# Antibody Fv variants against a Bradyrhizobium universal stress protein

The target is a universal stress protein from Bradyrhizobium.

Target sequence: MYRRILLAFDGSPDGRDALVHAQNVAAACGSTVHLVAVVDSPKQMLALEEGASSLANKAVETRALLEEAVRQLTGTGCAAAGKLNYGRPAEQIMLAAVEIGADLIIVGRRYQGALARYLNGQADESMLPQPPCSVLIVAKSERAQAA

Starting Fv, numbered sequentially along each chain: VH: EVQLVESGGGLIQPGGSLRLSCAASGLTISSSSMSWVRQAPGKGLEWVSVIYPGGTTFYADSVKGRFTISRDNSKNTLYLQMNSLRAEDTAVYYCARLFLTNPSWGQGTLVTVSS VL: DIQMTQSPSSLSASVGDRVTITCQASQDIYKNLNWYQQKPGKAPKLLIYDASNLHTGVPSRFSGSGSGTDFTFTISSLQPEDIATYYCQQHYLSIQTFGQGTRLEIK

Backbone model:
Amino acid sequence: MYRRILLAFDGSPDGRDALVHAQNVAAACGSTVHLVAVVDSPKQMLALEEGASSLANKAVETRALLEEAVRQLTGTGCAAAGKLNYGRPAEQIMLAAVEIGADLIIVGRRYQGALARYLNGQADESMLPQPPCSVLIVAKSERAQAA
Amino acid sequence: EVQLVESGGGLIQPGGSLRLSCAASGLTISSSSMSWVRQAPGKGLEWVSVIYPGGTTFYADSVKGRFTISRDNSKNTLYLQMNSLRAEDTAVYYCARLFLTNPSWGQGTLVTVSS
Amino acid sequence: DIQMTQSPSSLSASVGDRVTITCQASQDIYKNLNWYQQKPGKAPKLLIYDASNLHTGVPSRFSGSGSGTDFTFTISSLQPEDIATYYCQQHYLSIQTFGQGTRLEIK
């Protein structure tokens, strides 16, 4: 069913749960997994010299985490590739989904609020007012009352 | 080993129509973000349009409503249908994959709009 | 559309000179800016991606910096083969616009 999965990856525990879920869906469907990691910086940080250095360090760290995640997927035989984007997470996730022709977007709980705000509001800088496909939010419910 | 070869350019009068083609080898059009970029003689590069793998399209304001980007995945070919041509559309038109860190460009095809 | 304003429009310099070209975006594009080189009769060639990353095979005398709306491209020591027109290009959203270009000549 799903041929092209976009996984928004941040290296957090919730993000790693989303990675495992994407791996399982891809194994079941024979999907290609495209990972996007978004480096987001407050405007205040970008305006300072220290902010520019901190952004560069965060980009290096995020790229390393992304490369590790790609290796995990390819190590299981999954076709996978990763990309680092800069900007607001919801906008960059939607852009990446359009760019790869995704038919499923998988995100961890960390992105749930940003995506909800994006879908309920208008991001004037975005050319993507709605998701191009289904969105799956992976939430690890170890302590959830859903039992 | 990626090759993009544009064709279909020529001389046309204002108000006329042309369809440009871009035959691709070494890449798959249906899985690529494909763009048209034009360059008027002696001028800079101007992005014209993009089609994404899912079929979503975007256009520069200067061509919106007059130009249509499309593709034929079975022929691995990108198209640009240009209608209601104006003198300011005179340019070399490049087919390009601008996605990511390894862009590919064709050599361009000249469109001249003149009465 | 995001407008890209590039300065200067043309520039002459001597071999060995440091050359600086600037590009300004009409809105915040973070680091989503590329630099291209185009020689006469040729298709554009990518030099710098995402403001500051050197594309594979590009000499280290080329560099880029900046974020937000203000970006700088630098050639640390101009070589004869660097005669070209240089373009910035933004790729923040689905539309990818170019600057007007800077024609670089050698004295």
């Amino acid at each position: 069913m799903y041929r092209r999965i976009l996984l928004a990856f941040d290296g957090s525990p919730d993000g790693r749960d989303a990675l495992v879920h994407a791996q399982n869906v891809a194994a079941a469907c024979g999907s290609t997994v495209h990972l996007v990691a978004v480096v987001d910086s407050p405007k205040q940080m970008l305006a300072l010299e220290e902010g520019a250095s901190s952004l560069a360090n965060k980009a290096v760290e995020t790229r390393a985490l992304l490369e590790e995640a790609v290796r995990q997927l390819t190590g299981t035989g999954c076709a996978a590739a990763g990309k680092l984007n800069y900007g607001r997470p919801a906008e960059q996730i939607m852009l990446a989904a359009v760019e790869i022709g995704a038919d499923l977007i998988i995100v961890g709980r960390r992105y749930q609020g940003a995506l909800a705000r994006y879908l309920n509001g208008q991001a004037d800088e975005s050319m993507l007012p709605q998701p191009p496909c289904s969105v799956l939010i992976v939430a690890k419910s170890e302590r959830a009352q859903a039992a | 080993e990626v090759q993009l070869v544009e064709s279909g350019g020529g001389l046309i009068q204002p108000g006329g129509s042309l369809r440009l083609s871009c035959a691709a080898s070494g890449l798959t059009i249906s899985s690529s973000s494909m763009s048209w970029v034009r360059q008027a003689p002696g001028k800079g590069l101007e992005w014209v349009s993009v089609i994404y793998p899912g079929g979503t399209t975007f256009y520069a304001d200067s061509v919106k409503g007059r130009f249509t980007i499309s593709r034929d995945n079975s022929k691995n070919t990108l198209y640009l249908q240009m209608n209601s041509l104006r003198a300011e559309d005179t340019a070399v038109y490049y087919c390009a994959r601008l996605f990511l860190t390894n862009p590919s460009w064709g050599q361009g095809t000249l469109v001249t709009v003149s009465s | 559309d995001i407008q890209m304003t590039q300065s200067p429009s043309s520039l002459s310099a001597s071999v060995g000179d440091r050359v600086t070209i600037t590009c300004q975006a009409s809105q915040d594009i973070y680091k989503n800016l590329n630099w291209y080189q185009q020689k006469p009769g040729k298709a554009p060639k990518l030099l710098i991606y995402d403001a500051s990353n050197l594309h594979t095979g590009v000499p280290s005398r080329f560099s880029g910096s900046g974020s937000g709306t203000d970006f700088t491209f630098t050639i640390s020591s101009l070589q004869p083969e660097d005669i070209a027109t240089y373009y910035c290009q933004q790729h923040y959203l689905s539309i990818q616009t170019f600057g007007q270009g800077t024609r670089l000549e050698i004295k």

All structures and outcomes are computed rather than measured, so each verdict on binding is a prediction from a modeled interface.

## Light Y30L and light I95V

The starting Fv is the first template. Light Tyr30 (CDR-L1) rests against target Leu46, Tyr86 and Gly87, and light Ile95 (CDR-L3) against Met127. The variant is far inferior by the score and has no reliable pose. Both mutations shrink a contacting side chain, so either could be responsible.

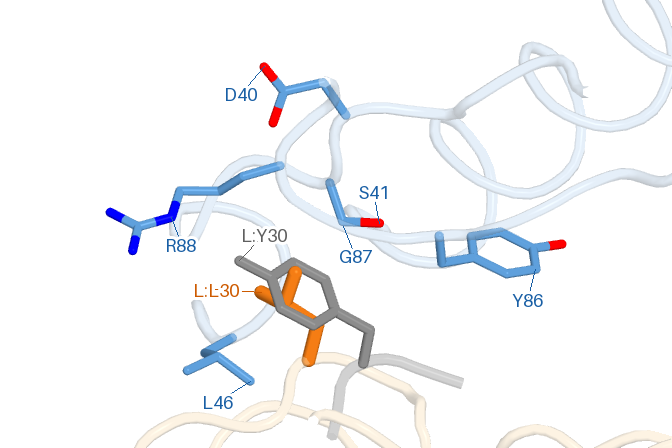
Light Y30L near target Leu46, Tyr86 and Gly87, with the old side chain gray, the new one orange and target residues blue. These views use one predicted model apiece and draw its polar contacts as dashes; the text follows the consensus of the predictions, so the two can differ.

## Light Y92D

Light Tyr92 (CDR-L3) hydrogen-bonds to target Glu91 and, through its backbone, to Gln92. By the score, aspartate is far inferior. The complex cannot be modeled confidently, plausibly because the mutation removes the ring and puts a negative charge near Glu91.

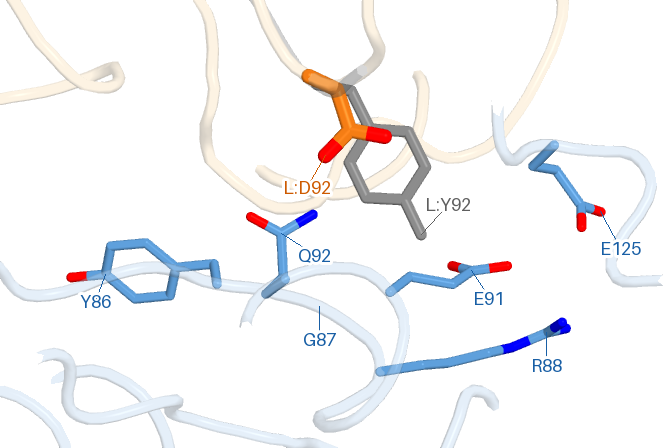
Light Y92D, overlaid on the template's pose, near target Glu91 and Gln92.

## Heavy Y52H and light S94K

Heavy Tyr52 (CDR-H2) lies against target Val98 and Glu99, while light Ser94 (CDR-L3) grazes Leu95 and Met127. This variant is superior by the score and becomes the template. His52 keeps both contacts, and Lys94 takes over from light Ile95 against Met127. Lysine's longer reach may help, but neither mutation is tested alone.

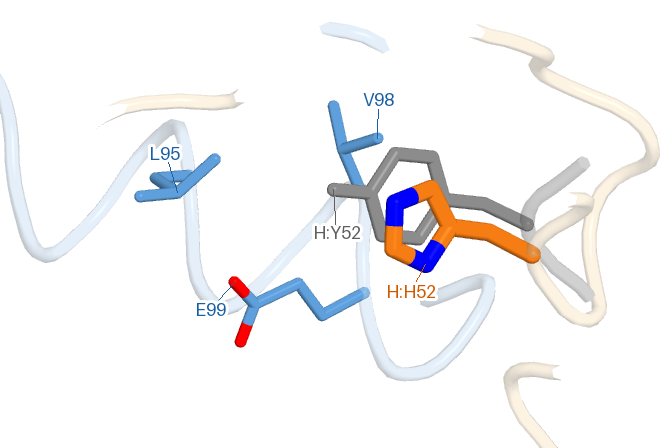
Heavy Y52H beside target Leu95, Val98 and Glu99.

## Heavy H52Y and light N53T

Heavy His52, against target Val98 and Glu99, reverts to tyrosine, and light Asn53 (CDR-L2), which has no consistent contact, becomes threonine. The score rates the pair inferior. Tyr52 meets the same residues, Thr53 brushes Arg63, and light Leu93 gains contact with Glu91. These contacts do not explain the decline.

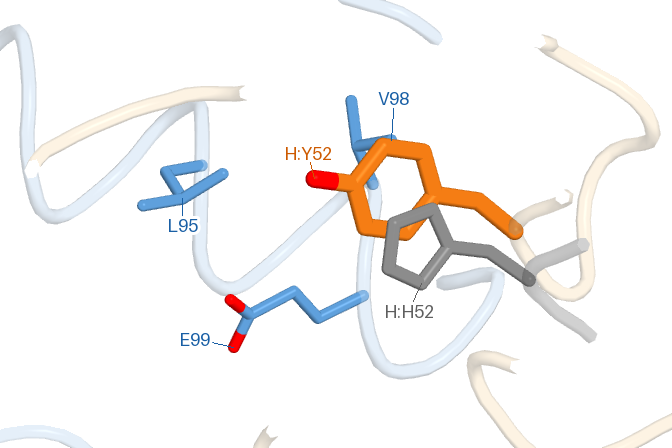
Heavy H52Y beside target Leu95, Val98 and Glu99.

## Light D50L and light K94L

Light Asp50 (CDR-L2) sits against target Tyr86, and light Lys94 against Met127. With leucine at both, the variant is far inferior by the score. No dependable pose emerges. These sites may need polar side chains, though the two effects cannot be separated.

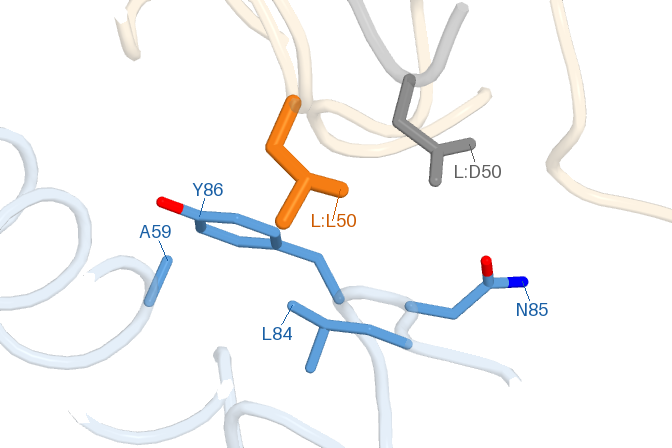
Light D50L near target Asn85 and Tyr86.

## Heavy G54D and light D28I

Heavy Gly54 (CDR-H2) only skims target Gly101, as light Asp28 (CDR-L1) does Leu46. The result is far inferior by the score. The Fv adopts a different pose, with Asp54 hydrogen-bonding to target Asn57 and Ile28 making no lasting contact. The new bonds apparently do not compensate for leaving the original arrangement.

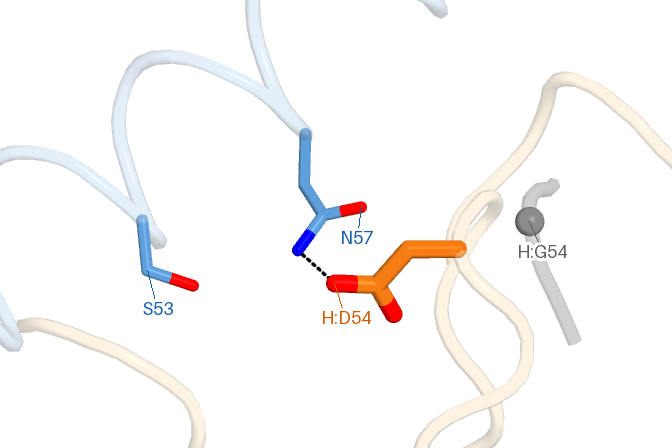
Heavy G54D near target Ser53 and Asn57, with the template overlaid on the variant's pose.

## Heavy T56F and light K31L

Heavy Thr56 (CDR-H2) contacts target Val98, and light Lys31 (CDR-L1) contacts Tyr86. Superior by the score, this variant becomes the template. Phe56 spans Val98 and Pro132, and Leu31 touches Leu55 as well as Tyr86. Both place nonpolar groups against nonpolar surface, a likely benefit whose division between them is unknown.

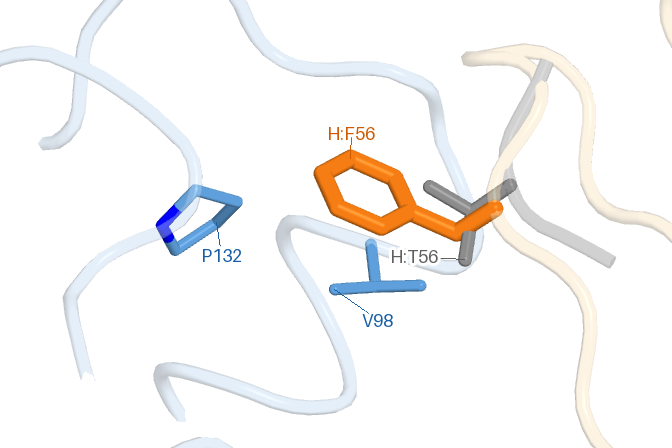
Heavy T56F beside target Val98 and Pro132.

## Heavy F56I and light N32L

Heavy Phe56 covers target Val98 and Pro132, while light Asn32 (CDR-L1) leans on Tyr86 and hydrogen-bonds to its backbone. The score places this variant far below the template, and its pose is uncertain. Leucine cannot form that side-chain bond and isoleucine has less reach than phenylalanine, so either loss may matter.

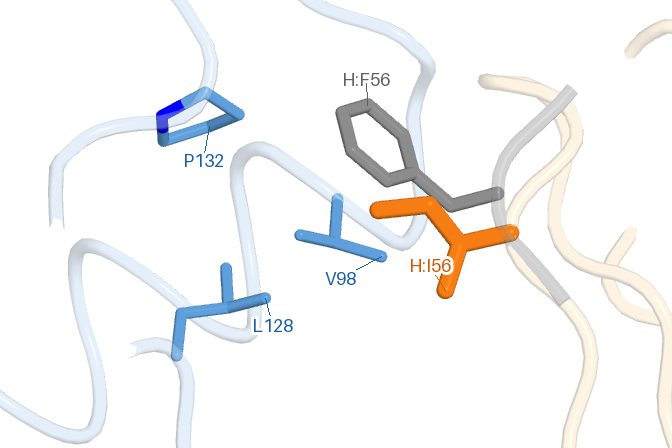
Heavy F56I near target Val98, Leu128 and Pro132.

## Light N32D and light L93I

Light Asn32 bonds to the target Tyr86 backbone, and light Leu93 (CDR-L3) lightly touches Glu91, Leu95, Ser126 and Met127. These mutations prove far inferior by the score and yield no trustworthy pose. Aspartate resembles asparagine in shape but lacks its hydrogen-bond donor, a possible cause, although Ile93 may contribute.

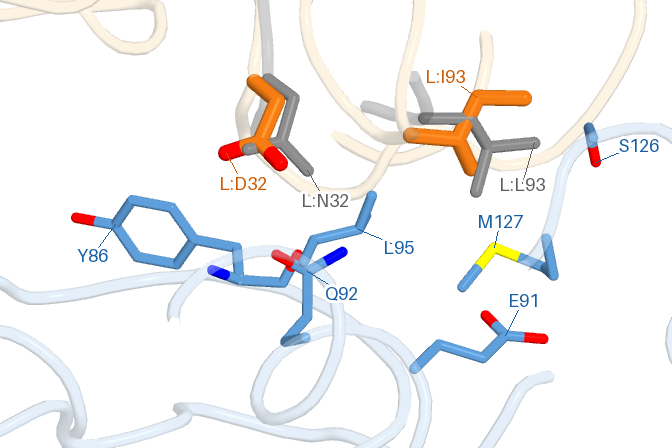
Light N32D and L93I, overlaid on the template's pose, near target Tyr86, Glu91 and Met127.

## Light Y30I

Light Tyr30 now hydrogen-bonds to target Asp40 and also contacts Leu46, Tyr86 and Gly87. Isoleucine is inferior by the score. It retains Tyr86 and Gly87 but trades Asp40 and Leu46 for Ser41 and Leu55, and light Tyr92 loses its backbone bond to Gln92. Tyrosine's ring and hydroxyl seem to suit this partly polar patch better.

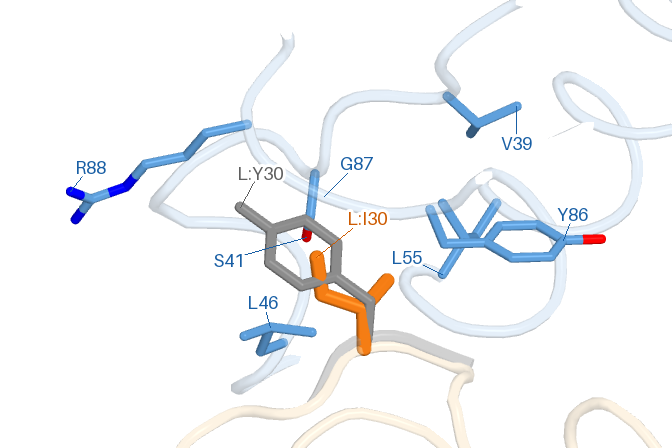
Light Y30I among target Ser41, Leu46, Leu55, Tyr86 and Gly87.

## Light N32F

Light Asn32, bonded to the target Tyr86 backbone, is here mutated alone. By the score the variant is far inferior, and no credible pose is found. Phenylalanine is bulky and cannot replace the bond. Together with the leucine and aspartate variants, this suggests a need for a small, neutral amide.

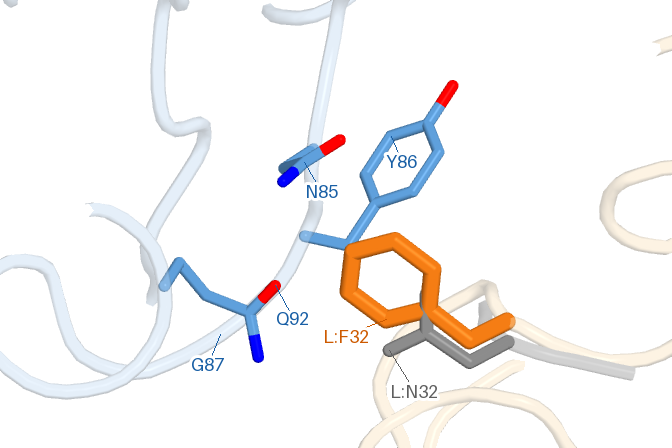
Light N32F, overlaid on the template's pose, near target Tyr86, Gly87 and Gln92.

## Heavy G54Y and light D50P

Heavy Gly54 grazes target Val98 and Gly101, and light Asp50 contacts Tyr86. The combination is far inferior by the score. Yet Tyr54 meets Gly101, Pro131 and Pro132 and bonds to the Ala102 backbone, while Pro50 still touches Tyr86. Heavy Pro53 shifts from Ile100 to Gly101, heavy Phe56 gains Pro129, and light Lys94 gains Leu128. The contacts leave the decline unexplained, but replacing glycine or introducing proline could strain a loop.

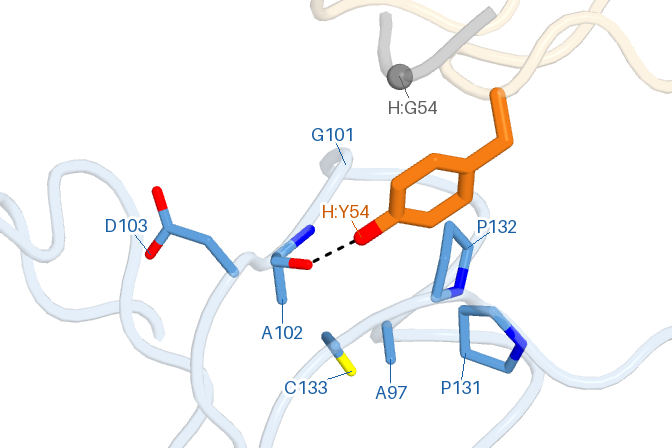
Heavy G54Y near target Gly101, Ala102, Pro131 and Pro132.

## Heavy G54W and light Y30N

Heavy Gly54 skims target Val98 and Gly101, while light Tyr30 bonds to Asp40 and rests on Leu46, Tyr86 and Gly87. The score again marks the variant far inferior, and its placement is unresolved. Tryptophan may not fit the heavy-chain loop, and asparagine gives up tyrosine's broad packing surface.

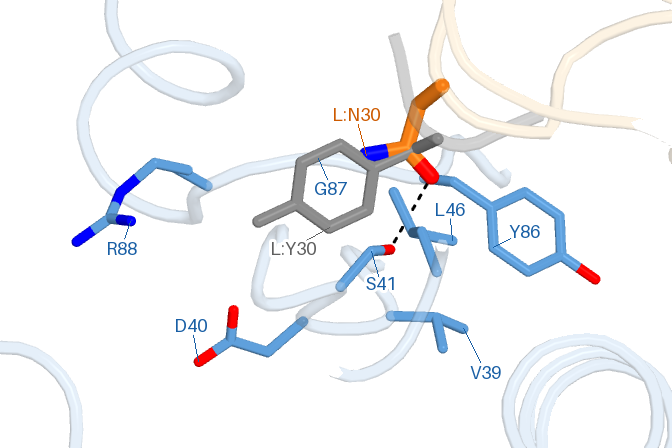
Light Y30N near target Asp40, Leu46, Tyr86 and Gly87.

## Light L31I and light Y92F

Light Leu31 touches target Leu55 and Tyr86, and light Tyr92 bonds to Glu91 and Gln92. This pair is inferior by the score. Ile31 loses Leu55, and Phe92, lacking a hydroxyl, keeps only the backbone bond to Gln92. Light Asp50 also leaves Tyr86, and heavy Asp61 approaches the like-charged target Glu125. Several small penalties may add up.

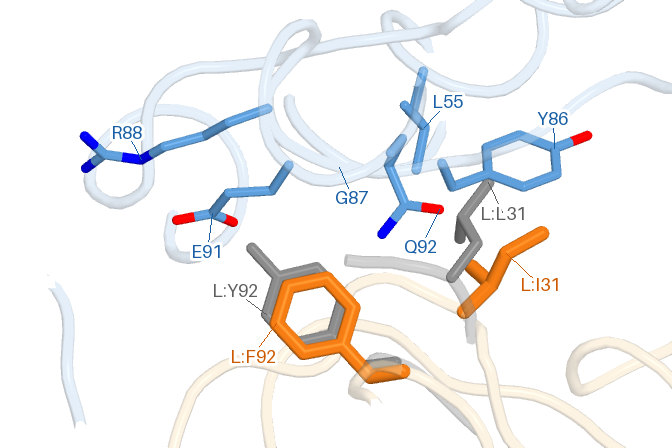
Light Y92F and L31I near target Leu55, Tyr86, Glu91 and Gln92.

## Heavy F99N

Heavy Phe99 (CDR-H3) lies against target Glu99. Asparagine is superior by the score and is carried forward. It makes no persistent target contact, so the gain may come from removing a hydrophobic ring from beside a carboxylate.

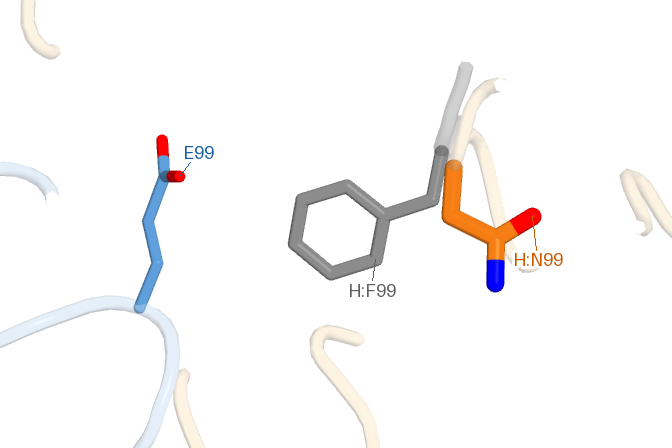
Heavy F99N near target Glu99.

## Final design

The best design carries heavy Y52H, T56F and F99N with light K31L and S94K. It is far superior to the starting Fv by the score, and its interface is confidently predicted.

Final sequence: VH: EVQLVESGGGLIQPGGSLRLSCAASGLTISSSSMSWVRQAPGKGLEWVSVIHPGGFTFYADSVKGRFTISRDNSKNTLYLQMNSLRAEDTAVYYCARLNLTNPSWGQGTLVTVSS VL: DIQMTQSPSSLSASVGDRVTITCQASQDIYLNLNWYQQKPGKAPKLLIYDASNLHTGVPSRFSGSGSGTDFTFTISSLQPEDIATYYCQQHYLKIQTFGQGTRLEIK

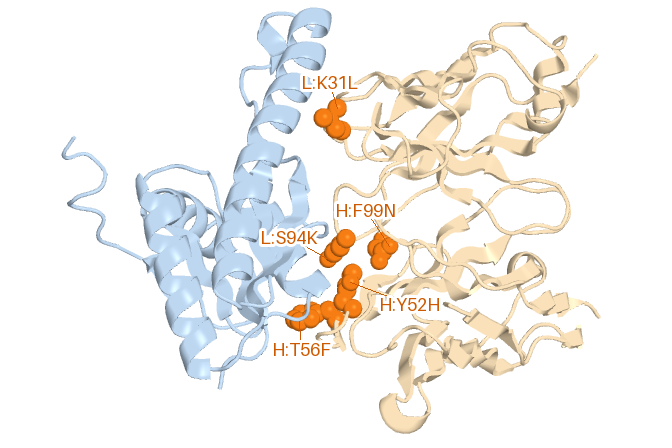
The final complex, with the target pale blue, the binder pale orange and mutated side chains as orange spheres.

## What the predictions favor

Around target Tyr86, the predictions favor aromatic light Tyr30 and the amide of light Asn32, each supported by a single-mutation variant. Nonpolar light Leu31 bridges Leu55 and Tyr86, with light Asp50 alongside. Light Tyr92 is preferred near target Glu91 and Gln92, although only its backbone bond to Gln92 persists in the final model. There, the long, polar light Lys94 bonds to the Glu125 backbone and contacts Ser126.

On the target's Val98 to Ile100 stretch, heavy Ser33 supplies a hydrogen bond to the Glu99 backbone, while the rings of heavy His52, Pro53 and Phe56 provide packing, with Phe56 extending to Pro132. Heavy position 99 does better with a small polar residue than with phenylalanine.

The predictions disfavor replacing light Asn32, shrinking light Tyr30 and placing an acid at light 92. Replacing heavy Gly54 or light Asp50 also looks risky, though both are tested only in paired mutations. Extra contacts alone do not ensure better predicted binding.